# Shaping a nanobody against a stress-response A/B barrel protein

An arginine stood out on the target's surface, a positive charge at one end of a helical face that also carried glutamates and small or hydrophobic side chains. The target was a stress-response A/B barrel domain-containing protein from Chara braunii, and the binder was a nanobody. All structures and changes in binding described here were computational predictions, not experimental observations.

Target sequence: MLRHVALLEMKDGTPDSAVAGILTELESLKRTLPAEVKLVNYTFGQDAGLVPSGNAHVAVVADFEDEDGYRAYQSNAEHQAIIKNFIIPHLRKLTTSQFIIKA

Starting nanobody: EVQLVESGGGLVQAGGSLRLSCAASGFTVSDYASYWYRQAPGKEREWVAAILLTGSLKYADSVKGRFTISRDNSKNTVYLQMNSLKPEDTAVYYCNVFSVGLGGREDDYWGQGTQVTVSS

A model of the two together, with the target as the first chain:
Amino acid sequence: MLRHVALLEMKDGTPDSAVAGILTELESLKRTLPAEVKLVNYTFGQDAGLVPSGNAHVAVVADFEDEDGYRAYQSNAEHQAIIKNFIIPHLRKLTTSQFIIKA
Amino acid sequence: EVQLVESGGGLVQAGGSLRLSCAASGFTVSDYASYWYRQAPGKEREWVAAILLTGSLKYADSVKGRFTISRDNSKNTVYLQMNSLKPEDTAVYYCNVFSVGLGGREDDYWGQGTQVTVSS
């Protein structure tokens, strides 16, 4: 199983409504991703505010059966549209990692 | 008084057509991602079609090319046009809207469903 983690750090002054829009679109993506993505888990949320500073603002954790599923996710047109229209305009930094977990 | 009311279900012969309506009250439907789901007897509820916040339209593979989702903002109503109906389309059809609001609160509203029965 392949786990993908993405941490989104938003620009200073990003309105709360922009974060809410990202979360709404990620839920839509979760509900509509096709079977070839081989999605096992898709969890995301805004930072809970437990640390005073330094945390990313949005976290996404996606699990795929294999690397082919991850590649289908990367190239998925709706995923790319969310990145372009909802994320990039407000994004300061994106940090990602992909690693293998035993099932 | 948030409400979604589906209508337009019924009995139809295979190859026929139906148009489902989902009338929203108490909120503006275009502020939400809108969805149609269906649930056949003994099966889990499955997604059928969506209008995303961007206005993009999405369809499950099993209905692509046969079903069309649309929205009329002046009537605050979402539609599902179902053509070339098959017996396997028999299900209760549910309208749903979803949005994350300020503060991360989820609004996830569902209708009561409308029965569609497709006879062979």

Numbering runs sequentially along each chain and follows no antibody scheme. That arginine, the target's R31, began in contact with the nanobody's Y35, N96, F98 and D108. CDR3 reached along the helix toward the target's A20, while CDR2 lay by E25, E78 and F86. Every mutation below was in the nanobody.

## T54->S + F98->Y

In CDR2, T54 rested against the target's F86, and in CDR3, F98 lay across T24, E27 and R31. The calculation favored this candidate over the start, making it the running best.

Both new residues kept those contacts, and framework Y37 gained a hydrogen bond to R31. That bond may have helped, but neither mutation could be credited alone.

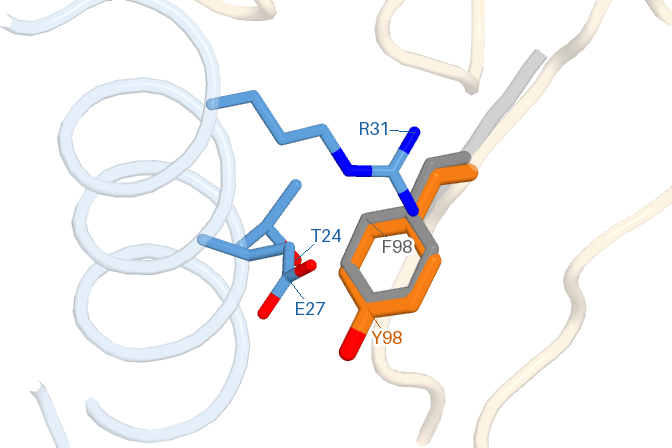
F98->Y beside target T24, E27 and R31, with the old side chain in gray, the new one in orange and target residues in blue. These views use one predicted model apiece and draw its polar contacts as dashes; the description keeps to bonds found in a majority of the models.

## A33->S

A33 in CDR1 only grazed the target's T24 and S28. Serine was disfavored by the calculation, so alanine stayed.

S33 formed a hydrogen bond to S28, but the bond between Y37 and R31 disappeared. A new polar contact may bring no net gain if it disturbs another.

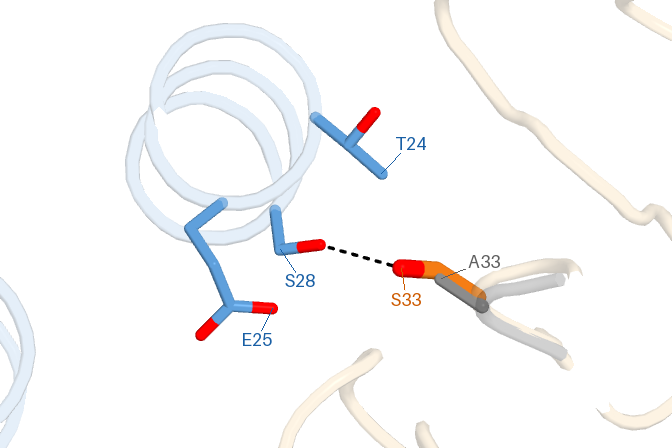
A33->S near target T24, E25 and S28.

## S99->Y

S99 in CDR3 made only slight contact with the target's T24. The calculation was essentially indifferent to tyrosine, and the running best stood.

Y99 settled against A20 and T24, and the nanobody's K58 gained a salt bridge to E78. However, V100 lost A20 and L102 lost S17, so gains and losses probably canceled.

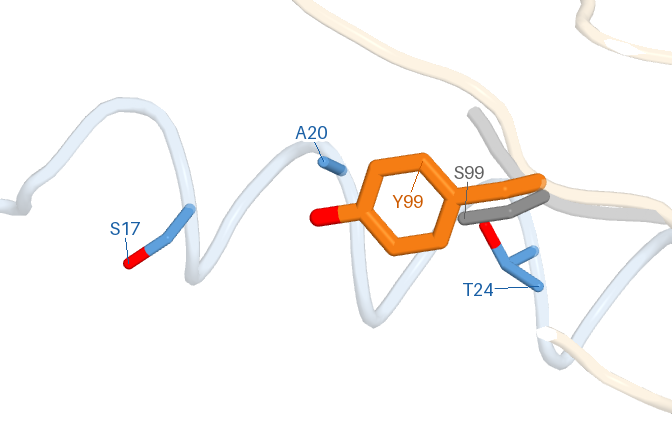
S99->Y near target S17, A20 and T24.

## S54->T + Y98->L + S99->R

S54 touched the target's F86, Y98 covered T24, E27 and R31, and S99 brushed T24. This candidate was strongly disfavored by the calculation and was dropped.

No reliable binding pose emerged. Threonine had already occupied position 54 in the start, which cast more suspicion on the CDR3 mutations.

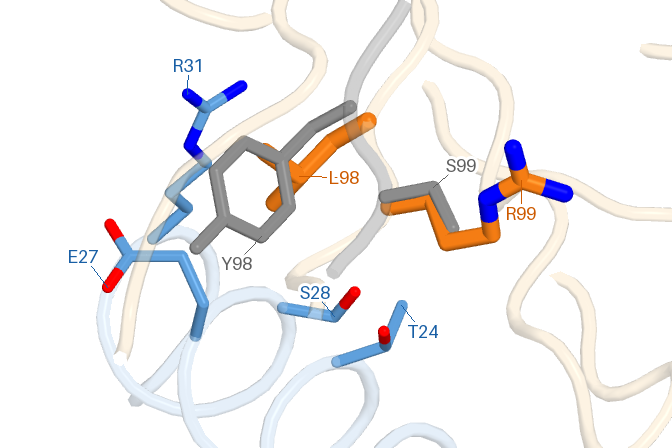
Y98->L + S99->R near target T24, E27, S28 and R31.

## Y98->L

Here only Y98 changed, giving up the ring that lay over the target's T24, E27 and R31. The calculation strongly disfavored leucine, and tyrosine was kept.

Again the nanobody could not be placed with confidence, so this mutation was enough to account for the previous result. Both phenylalanine and tyrosine had fitted, suggesting a need for a flat aromatic face against the helix.

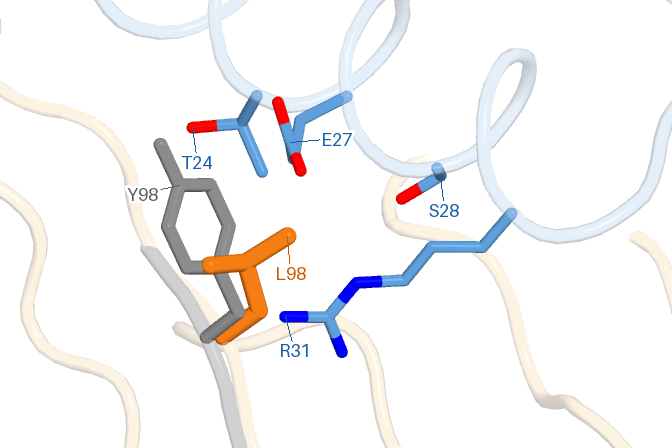
Y98->L near target T24, E27, S28 and R31.

## L52->I + K58->I + N96->Y

In CDR2, L52 contacted the target's E78 and K58 skimmed T32 and E78, while N96 in CDR3 hydrogen-bonded to R31. Together, the mutations were heavily disfavored by the calculation, and none was retained.

The pose was too uncertain to interpret. Losing a compact partner for R31 or a positive charge near E78 could each have mattered.

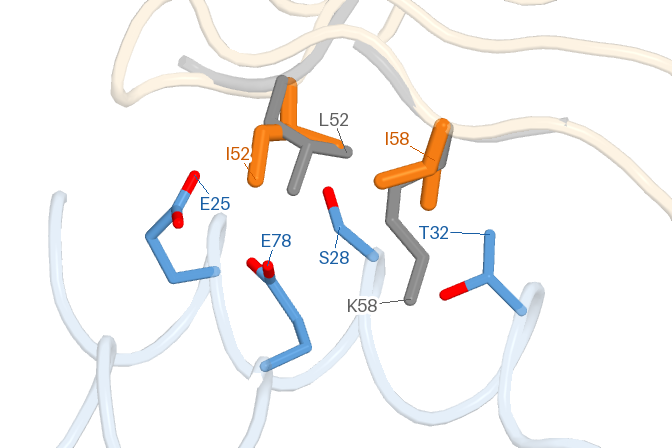
L52->I + K58->I near target E25, S28, T32 and E78, with the candidate overlaid on the earlier pose.

## V100->F + G101->I + L102->S

In CDR3, V100 sat against the target's A20 and L23, with a backbone hydrogen bond to T24. G101 grazed A20, and L102 touched D16 and S17. The calculation strongly favored this candidate, which became the running best.

F100 kept valine's contacts and also reached Q46 on a target strand. The nanobody's G103 gained a backbone hydrogen bond to Q46, and L53 now met G21. I101 and S102 had little direct contact. The larger ring plausibly filled the space between helix and strand, though the other mutations may have helped by reshaping the loop.

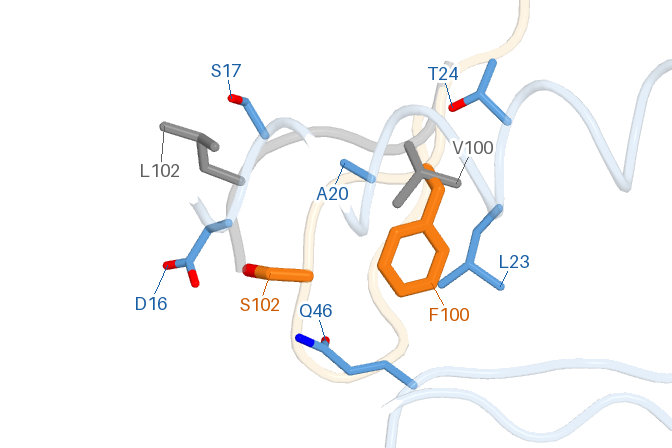
V100->F + L102->S near target D16, S17, A20, L23, T24 and Q46.

## D108->R

D108 in CDR3 formed a salt bridge with the target's R31. Reversing its charge was strongly disfavored by the calculation, and aspartate remained.

No dependable pose was found. The likely cause was that an attraction to R31 had become a repulsion.

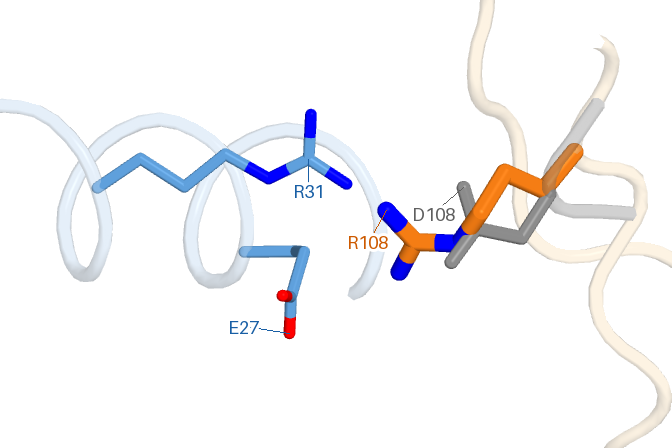
D108->R near target E27 and R31.

## A33->W

This candidate put tryptophan in place of A33, which lay just within reach of the target's T24 and S28. The calculation disfavored it by a wide margin, leaving the running best unchanged.

The complex had no convincing arrangement, perhaps because the ring could not fit. With serine also disfavored, this lightly touching position seemed to suit a small, nonpolar residue.

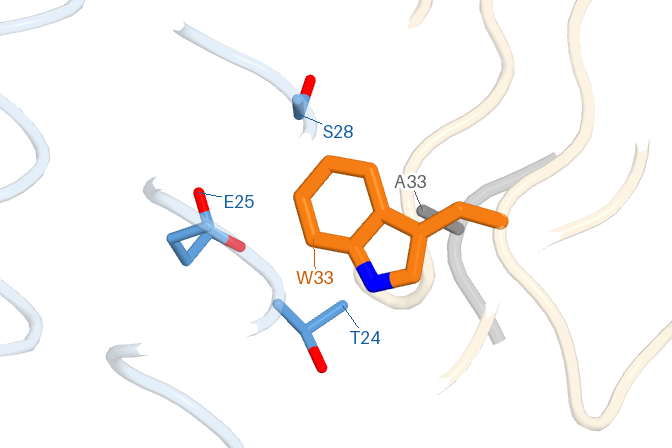
A33->W near target T24, E25 and S28.

## Y35->W + F100->N + G103->Y

Y35 in CDR1 hydrogen-bonded to the target's S28 and leaned on S28 and R31. F100 contacted A20, L23, T24 and Q46, and G103 bonded to Q46 through its backbone. The set was strongly disfavored by the calculation and was discarded.

W35 added contact with T32 but lost the S28 hydrogen bond. N100 kept L23 and T24 but gave up A20 and Q46, while Y103 kept the backbone bond and reached A48. The lost hydrogen bond and reduced hydrophobic cover probably outweighed the additions.

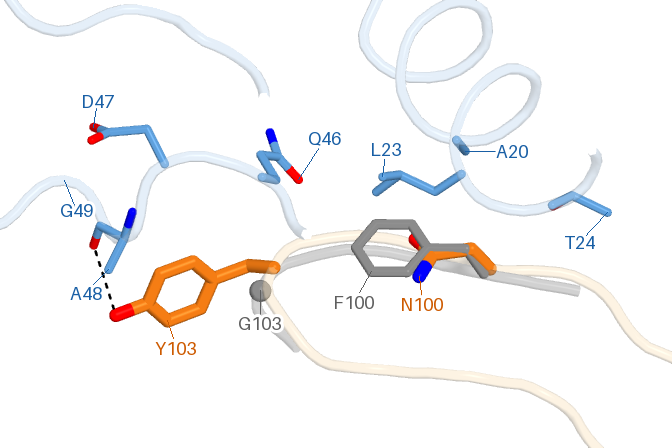
F100->N + G103->Y near target A20, L23, T24, Q46 and A48.

## L52->F

In the running best, L52 only brushed the target's E25, S28 and E78. Phenylalanine was favored by the calculation and was carried forward.

F52 fitted closely against those residues and also L29 and T32, while S54 gained a backbone hydrogen bond to E25. As the sole mutation, it earned the credit, probably by filling a hollow between the helices that leucine had left partly empty.

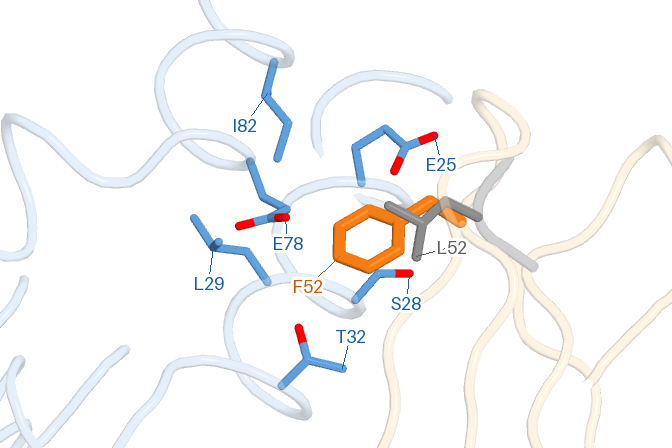
L52->F near target E25, S28, L29, T32, E78 and I82.

## F52->I + S54->D + S99->A

F52 filled that hollow, and S54 touched the target's F86 and bonded to E25 through its backbone. S99 by now hydrogen-bonded to T24. The calculation strongly disfavored the combination, so the running best held.

I52 retained only S28 and E78, D54 brought a negative charge close to E25, and A99 lost the T24 bond. Elsewhere, K58 lost T32, and F100 and G103 lost Q46. Any of the mutations could have contributed.

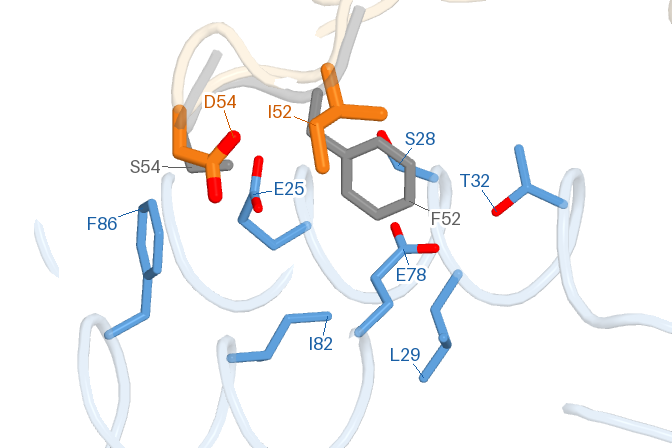
F52->I + S54->D near target E25, S28, L29, T32, E78 and F86.

## S99->I + G103->S

Both original residues made hydrogen bonds, S99 to the target's T24 and G103, through its backbone, to Q46. This pair was sharply disfavored by the calculation and was not kept.

The predicted pose was unreliable. Isoleucine lacks serine's hydroxyl, and replacing glycine can restrict a loop, but the cause remained unresolved.

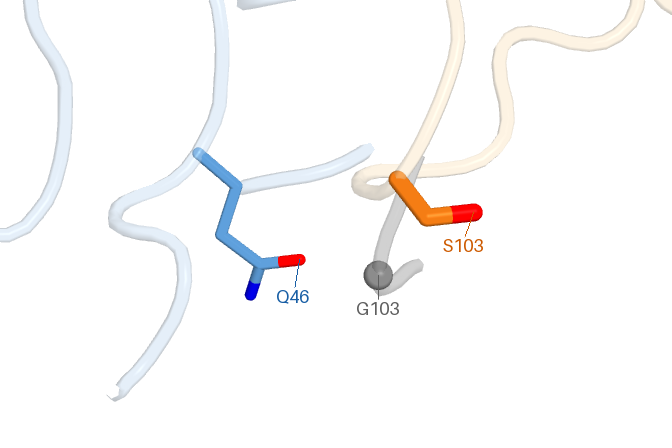
G103->S near target Q46, with the candidate overlaid on the earlier pose.

## Y35->D + S54->Q + F100->M

Y35 engaged the target's S28 and R31, S54 met E25 and F86, and F100 spanned A20, L23, T24 and Q46. The calculation strongly disfavored this candidate, and it was set aside.

No trustworthy pose remained. Aspartate might seem a natural partner for R31, but any such benefit may have been outweighed by removing the aromatic rings.

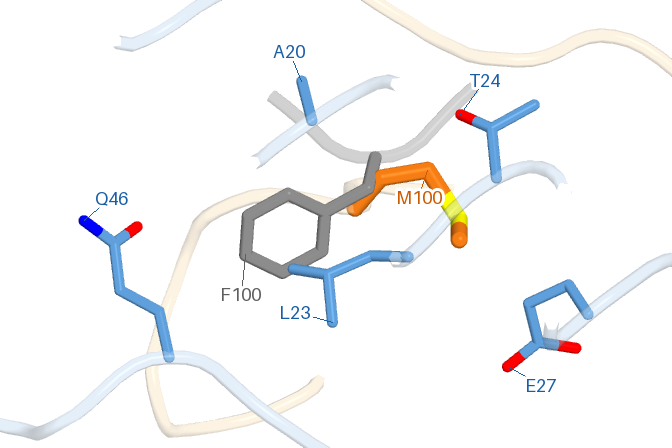
F100->M near target A20, L23, T24, E27 and Q46.

## F52->Y + L53->G

F52 occupied the hollow by the target's L29. Its neighbor L53 lay against G21, T24, E25 and F86, with a backbone hydrogen bond to E25. Strongly disfavored by the calculation, this candidate did not displace the running best.

Its placement was uncertain. Glycine removed a well-embedded side chain, so the result could not show whether tyrosine alone would suit position 52.

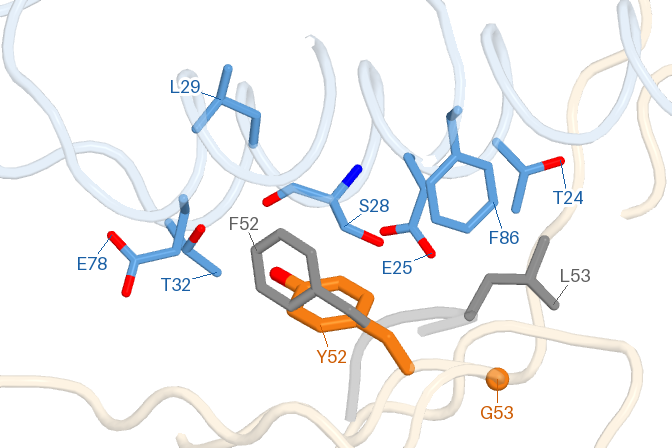
F52->Y + L53->G near target T24, E25, S28, L29, T32, E78 and F86, with the candidate overlaid on the earlier pose.

## F52->D + S54->T + I101->L

F52 lay between the target's E25 and E78, S54 contacted E25 and F86, and I101 skimmed A20. These mutations were heavily disfavored by the calculation and were rejected.

No credible pose resulted. Aspartate was the likeliest cause, since it replaced a hydrophobic ring with a negative charge between glutamates.

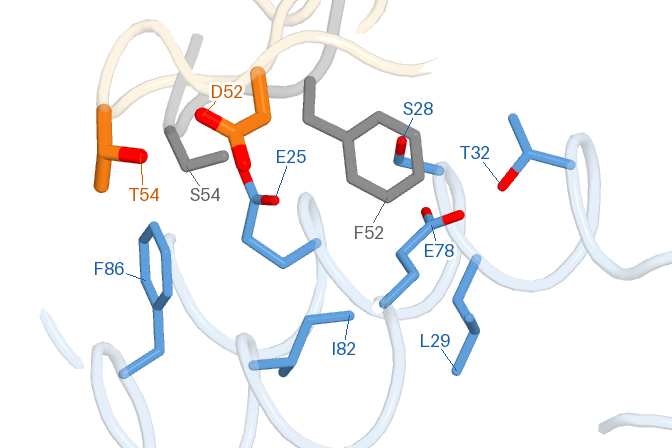
F52->D + S54->T near target E25, S28, L29, T32, E78 and F86.

## The resulting design and the target's preferences

The best design overall carried L52->F + T54->S + F98->Y + V100->F + G101->I + L102->S. The calculation strongly favored it over the start and placed its interface with confidence.

Final nanobody: EVQLVESGGGLVQAGGSLRLSCAASGFTVSDYASYWYRQAPGKEREWVAAIFLSGSLKYADSVKGRFTISRDNSKNTVYLQMNSLKPEDTAVYYCNVYSFISGGREDDYWGQGTQVTVSS

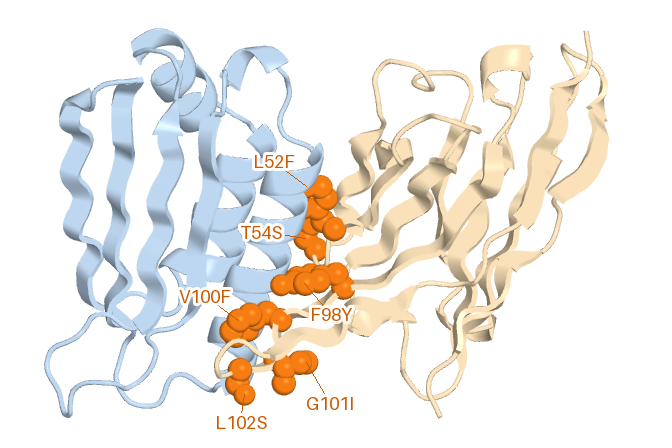
The final complex, with the target in pale blue, the nanobody in pale orange and side chains that differ from the start as orange spheres.

The predictions favored aromatic side chains along the target's helix: F52 in the hollow by L29, Y98 over T24 and E27, and F100 between A20, L23 and Q46. The evidence was cleanest at positions 52 and 98, where single mutations supported it. The nanobody's L53 and W47 added hydrophobic contact at F86 and T32, respectively.

Around these, the favored design paired polar groups: Y35 with the target's S28, Y37 and N96 with R31, K58 with E78, and S99 with T24. Backbone hydrogen bonds reached E25, T24 and Q46. Aspartate was preferred to arginine at position 108, although its salt bridge was not among the final contacts.

The predictions argued against a positive charge facing R31, leucine at position 98, and serine or tryptophan in place of A33. Less directly, because other mutations came with them, they also disfavored acidic residues near E25 and E78 and the loss of the rings at positions 35 and 100.